Substitutions in a minibinder against a DksA/TraR zinc finger protein

The target was a zinc finger DksA/TraR C4-type domain-containing protein from the Terrabacteria group.

Target sequence: MARERTLDVDKYKEILVEERDRLQAELKRIDDRAAGRDRLHSEQAGQDFDEPGGDAATETVERAQSMAVSASLREQLDEVQAALEKVEEGTYGICDSCGKPISKKRLSVLPWATLCKECRSGLSGM

Starting binder sequence: SSDEADAIDVIQSLLKQLITELMVHYHNHGGDPESFMKKMRQLVREHAKKLLAYLALDDDDDDQ

The two are predicted to dock like this:
């Protein structure tokens, strides 16, 4: 009888939960900071009489950067949550596309991976 | 090869994570140069350690 296990799923679950919590906290901080900036800008509107170029350009850049960071964090959070769902289903470490095991080497650095290396790049090959 | 494509994907994923974490730090700390450089050195050290561990691993049998 083969009792050989290729993964310590509980170890990876702990890593994924920690990462999920970190990403959620960072998203909240970004959202709270953006809300605080909007409140401060509204309160100072009567003082900023006619210098639209410098302050407006700075606020536009900061808003764009905040949106880009939030989008990147949401993408990472989606990947981590998908991997946690696989842990709950009992399929963690199995490729979503072909059903073959995802290598331990790949999971050791990308614990949220849901595709094996071949399927990750397979549609563009050949 | 398949192994080369995996290494490139791993490197790209680690860089994306490092850049995102650094950008988050920058937004949280208002661009203080000393704090930024300290965080950058920490992140680079951590991600280099992960990459070196990845490069040291072989696709050996799982009986270990």
């Amino acid at each position: 009888m083969a009792r050989e296990r290729t993964l310590d799923v509980d170890k990876y679950k702990e890593i994924l939960v920690e990462e999920r919590d970190r990403l959620q906290a960072e998203l909240k901080r970004i959202d709270d900071r953006a809300a605080g900036r909007d409140r401060l800008h509204s309160e100072q509107a009567g003082q900023d009489f006619d210098e639209p170029g410098g302050d407006a350009a700075t606020e536009t850049v900061e808003r764009a950067q905040s949106m880009a960071v939030s989008a990147s964090l949401r993408e990472q959070l989606d990947e981590v949550q998908a991997a946690l769902e696989k842990v709950e289903e009992g399929t963690y470490g199995i490729c979503d596309s072909c059903g073959k095991p995802i290598s331990k080497k790949r999971l050791s650095v990308l614990p949220w991976a849901t595709l094996c290396k071949e399927c990750r790049s397979g549609l563009s090959g050949m | 090869s398949s192994d080369e494509a995996d290494a490139i994907d791993v490197i790209q994923s680690l860089l994306k994570q490092l850049i995102t974490e650094l950008m988050v730090h920058y937004h949280n700390h208002g661009g203080d140069p000393e704090s930024f450089m300290k965080k950058m050195r920490q992140l680079v050290r951590e991600h280099a350690k992960k990459l070196l561990a990845y490069l040291a691993l072989d696709d050996d049998d799982d009986d270990q």

All structures and outcomes described here were computed predictions of the interface, not laboratory measurements.

The first variant, K16Q+H27Y in the binder's first helix, ranked level with the starting design, which remained the current lead. Binder Q16 lost the lysine's salt bridge to target E75. Binder Y27 kept a backbone hydrogen bond to target R33, packed against target I30, R33 and S66, and hydrogen-bonded to target R37. The loss and gains may have offset each other.

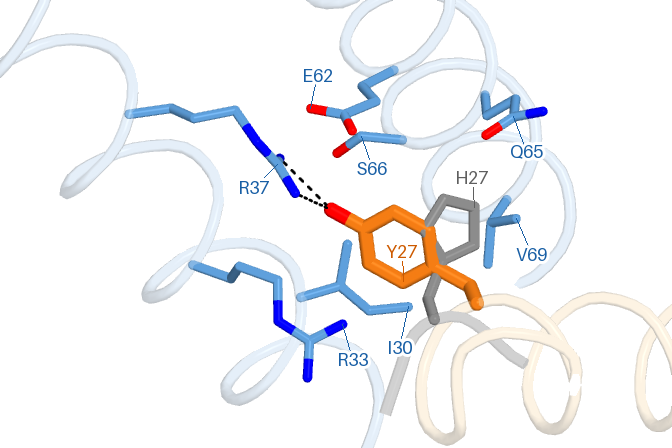
H27Y with target I30, R33, R37 and S66, showing the old side chain in gray, the new one in orange and target residues in blue. Each close-up shows one of several predicted models, with close polar atoms joined by dashes; some don't hold up in repeat predictions, and the text doesn't count them.

The predicted effect of D9E+M23R was negative. In the current lead, binder D9 formed salt bridges with target R106 and R120, and binder M23 lay against target V69. The variant could not be placed reliably. A longer acid may have fitted the arginines poorly, or a charge may have been unwelcome beside the valine.

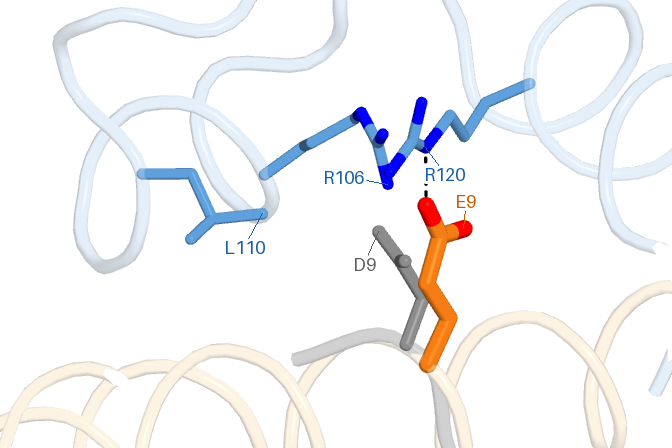
D9E with target R106, L110 and R120.

L14Y+D62N ranked lower than the current lead. Binder L14, in the first helix, had only grazed target V109, while binder D62, in the tail, had rested against target K104. The variant's position on the target was uncertain, so the contacts did not reveal which substitution was responsible.

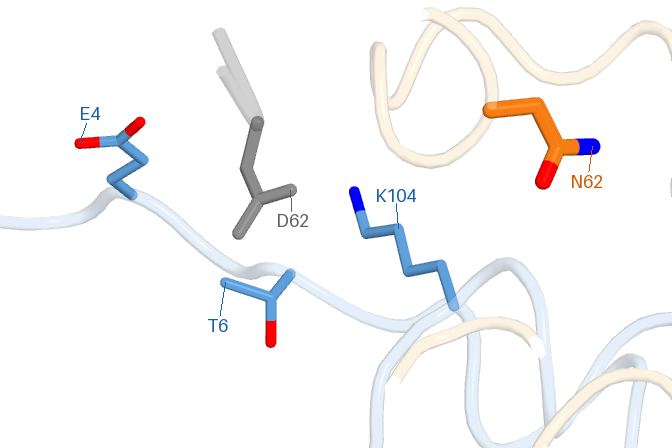
D62N, laid onto the earlier design's pose, with target E4, T6 and K104.

L57Q, in the loop after the binder's second helix, was predicted to be harmless but was not adopted. The glutamine still packed against target K105 and exchanged a backbone hydrogen bond to that residue for a hydrogen bond to target S108, apparently an even trade.

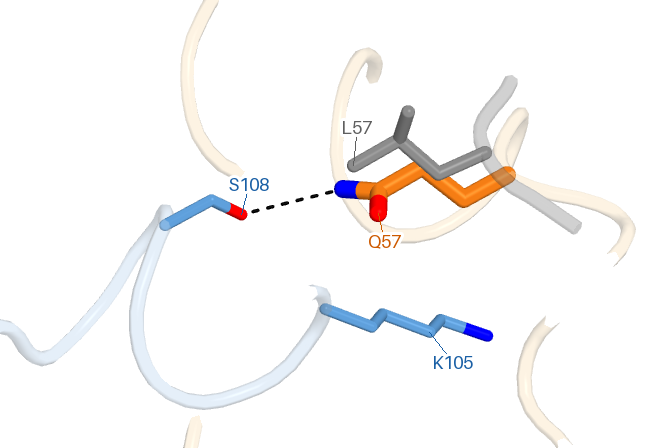
L57Q beside target K105 and S108.

Q17M+E21R left the ranking about the same and was not kept. Binder M17 packed against target W112, which the glutamine had only brushed. At binder position 21, a salt bridge with target R22 gave way to two positive charges close together. The new packing may have compensated, or the bridge may have mattered little.

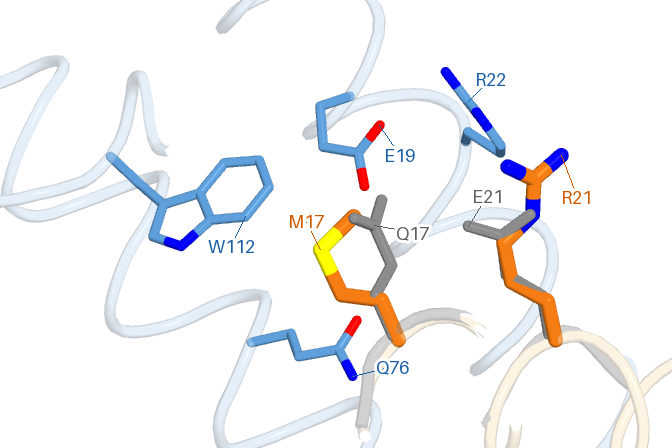
Q17M+E21R with target E19, R22, Q76 and W112.

S13Q+N28E was predicted to be advantageous and became the current lead. Binder Q13 retained the serine's packing against target L110 and reached target W112 with a hydrogen bond. Binder E28 gave up a hydrogen bond to target E26 for a salt bridge with target R29. Elsewhere, binder L57 lost its backbone hydrogen bond, and binder E21 came near the similarly charged target E26. Longer reach and charge pairing plausibly outweighed these costs, although neither substitution was tested alone.

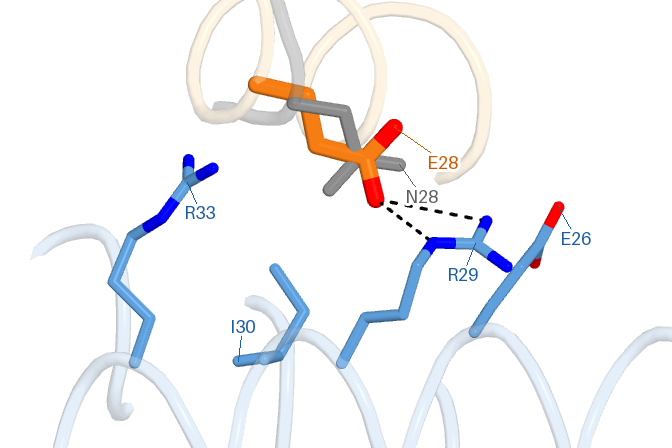
N28E among target E26, R29, I30 and R33.

M23P+Y26F was predicted to be severely damaging. Binder M23 had packed against target V69, and binder Y26 had made only marginal contact with target Q65. No dependable arrangement of the complex emerged. Proline lacks the backbone hydrogen that a helix needs, making it the likelier cause, though this was not isolated.

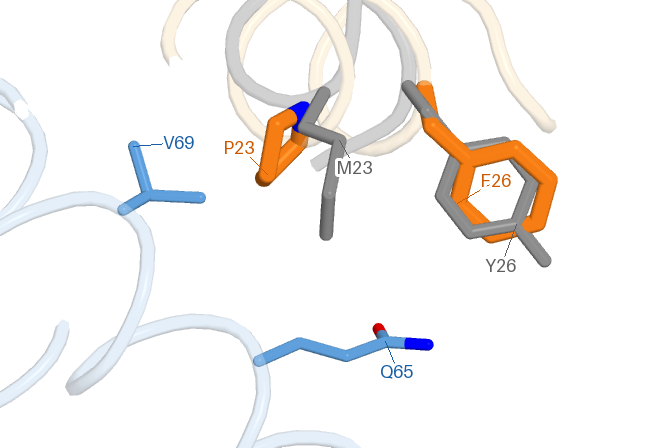
M23P+Y26F, laid onto the earlier design's pose, with target Q65 and V69.

For E21M+E28A, the predicted effect was negative. The binder's salt bridges to target R22 and R29 both disappeared: binder M21 scarcely reached the former, and binder A28 made no consistent contact. Since losing the first bridge had been tolerated in Q17M+E21R, the loss at position 28 may have mattered more.

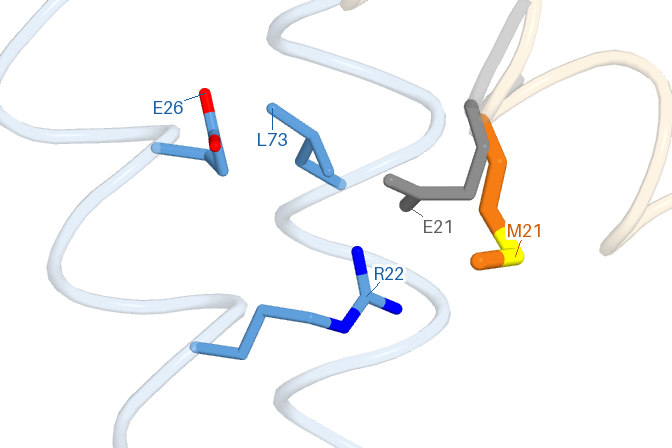
E21M with target R22, E26 and L73.

K16R+L57M ranked higher, and both substitutions were carried forward. Binder K16 had only skimmed target Q76 in the preceding lead, whereas R16 packed against it and formed a salt bridge with target E79. Binder M57 kept the packing against target K105 and restored the backbone hydrogen bond. Arginine's long reach and broad charged tip probably suited this acidic patch, but either substitution could have supplied the gain.

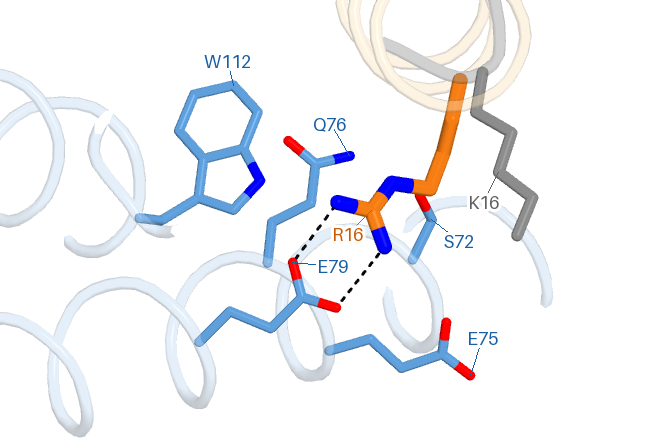
K16R with target S72, E75, Q76, E79 and W112.

E21D was predicted to be harmful. Binder D21 preserved the salt bridge with target R22 and no longer sat near the acidic target E19, but it stopped packing against the arginine. The shorter side chain may have fitted less well, although Q17M+E21R had lost that packing without a net penalty.

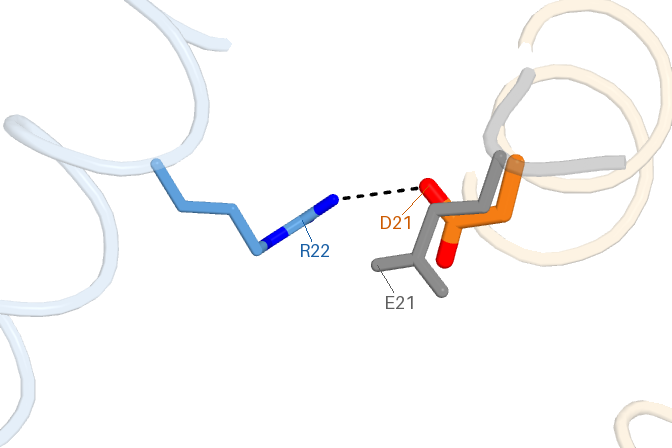
E21D beside target R22.

H27I was predicted to be helpful and joined the current lead. The binder's histidine had packed against target I30 and S66; the isoleucine lay against target I30 and V69 and kept the backbone hydrogen bond to target R33. Binder M23 and V24 also gained packing with target Q65 and I30, respectively. A compact, branched hydrocarbon appeared to suit this nonpolar patch better than a polar ring.

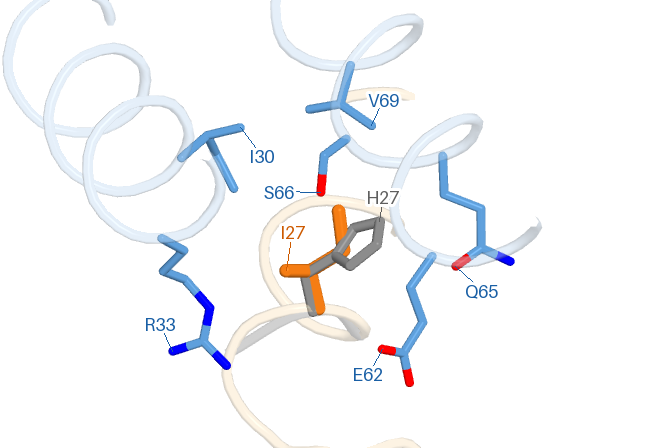
H27I among target I30, R33, S66 and V69.

D59N, in the binder's tail, was predicted to be tolerated, leaving the current lead unchanged. A salt bridge with target K117 was replaced by a hydrogen bond to target K105, suggesting that this position did not require a charge.

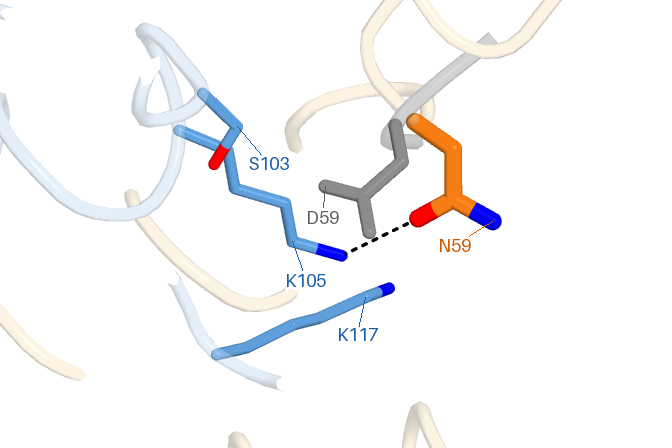
D59N with target S103, K105 and K117.

R16I+Y54Q ranked far lower. Binder R16 had bridged target E75 and E79 and packed against target Q76, while I16 made only glancing contacts. Binder Q54, in the second helix, still lay against target K105 and V109, but binder S2 and M57 lost their hydrogen bonds to the target. The missing salt bridges were a plausible cause, yet glutamine had been tolerated at position 16 in K16Q+H27Y, so removing the aromatic ring at position 54 may also have contributed.

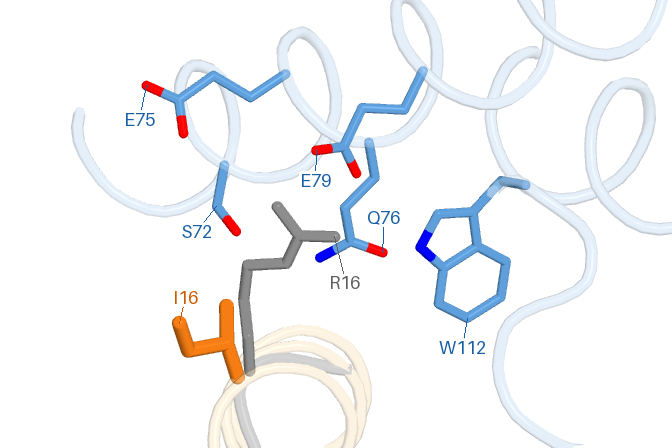
R16I with target S72, E75, Q76 and E79.

The predicted effect of E21R+D58P was neutral, and the pair was not retained. Binder R21 packed against target R22 despite their like charges, giving up the glutamate's salt bridge. In the loop, binder P58 lightly touched target K105, where the aspartate had had no stable partner. The result again suggested that the bridge at position 21 was dispensable.

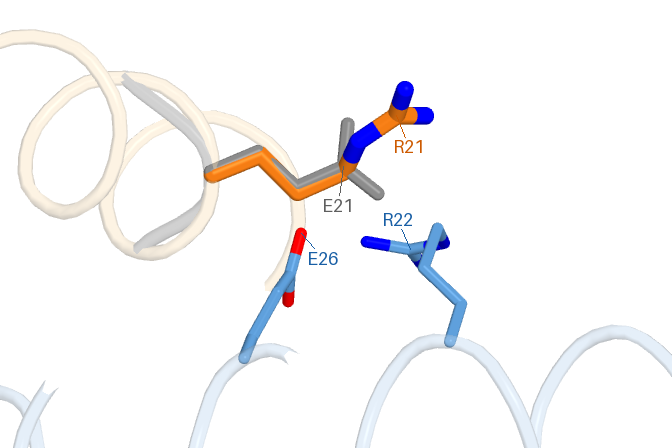
E21R with target R22 and E26.

L14F ranked alongside the current lead and did not replace it. Binder F14 packed against target V109, which the leucine had hardly reached. Losses elsewhere may have cancelled that gain: binder V24 and E28 stopped packing against target L73 and R29, respectively, and binder M57 lost its backbone hydrogen bond.

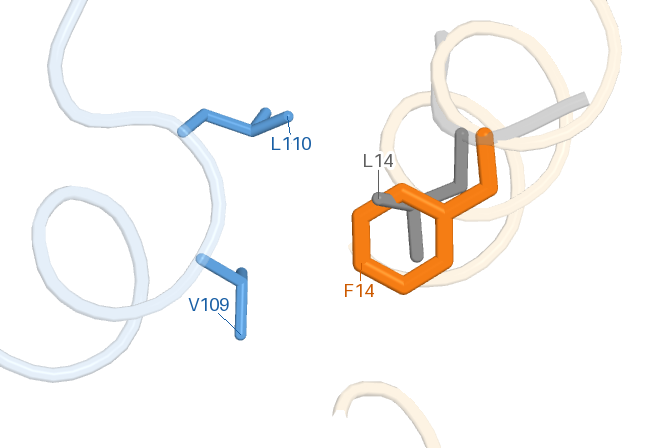
L14F beside target V109 and L110.

Y54W was predicted to be harmless and was not carried forward. Like the tyrosine, binder W54 rested against target K105 and V109, so the larger ring found no new partner. Binder S2 lost its hydrogen bond to target E118 and binder R16 its salt bridge with target E75, without evident net cost.

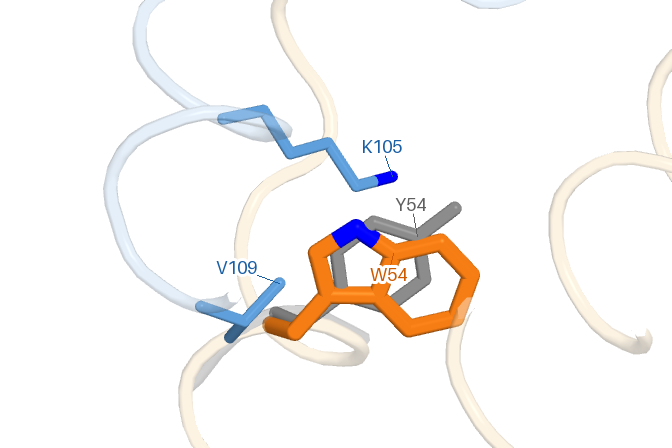
Y54W beside target K105 and V109.

The best design overall carried S13Q+K16R+H27I+N28E+L57M. It ranked far higher than the starting design, and its interface was predicted with confidence.

Final binder sequence: SSDEADAIDVIQQLLRQLITELMVHYIEHGGDPESFMKKMRQLVREHAKKLLAYLAMDDDDDDQ

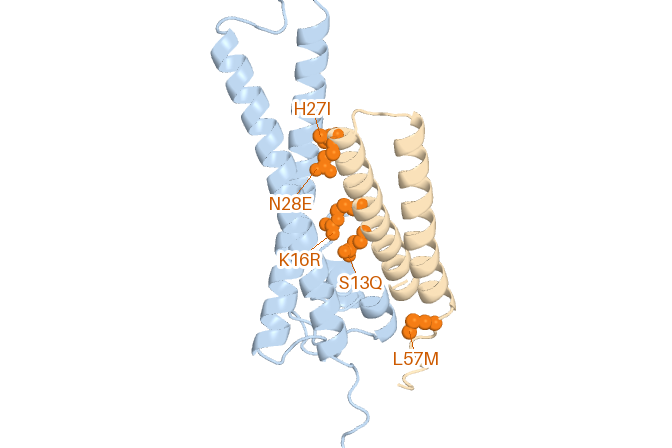
The whole final complex, with the target in pale blue, the binder in pale orange and side chains that differ from the start as orange spheres.

The predictions favored a binder whose first helix matched alternating charged and nonpolar patches on the target. At one end, binder D3, D6 and D9 supplied acids for target K117, R106 and R120, while binder V10 covered target V109 and L110. In the middle, long polar side chains were favored, with binder Q13 reaching target W112 and binder R16 pairing with target E75 and E79, next to hydrogen bonds from binder T20 to target S72 and Q76. At the far end, nonpolar binder M23, V24 and I27 covered target I30, V69 and L73, and acidic binder E28 met target R29. Outside this helix, an aromatic residue at binder position 54 and methionine at 57 packed against target K105. Only H27I was shown to be favorable by itself; the other gains came in pairs, and binder positions 3, 6, 10, 20 and 24 were never varied.

The predictions disfavored shortening binder E21 to aspartate. With less certainty, because the substitutions were paired, they also argued against proline or arginine at binder position 23, glutamate at 9, and removing the charged side chains at 16 and 28 in favor of nonpolar ones or the ring at 54 in favor of glutamine. Extra bulk at binder positions 14 and 54 brought no predicted benefit.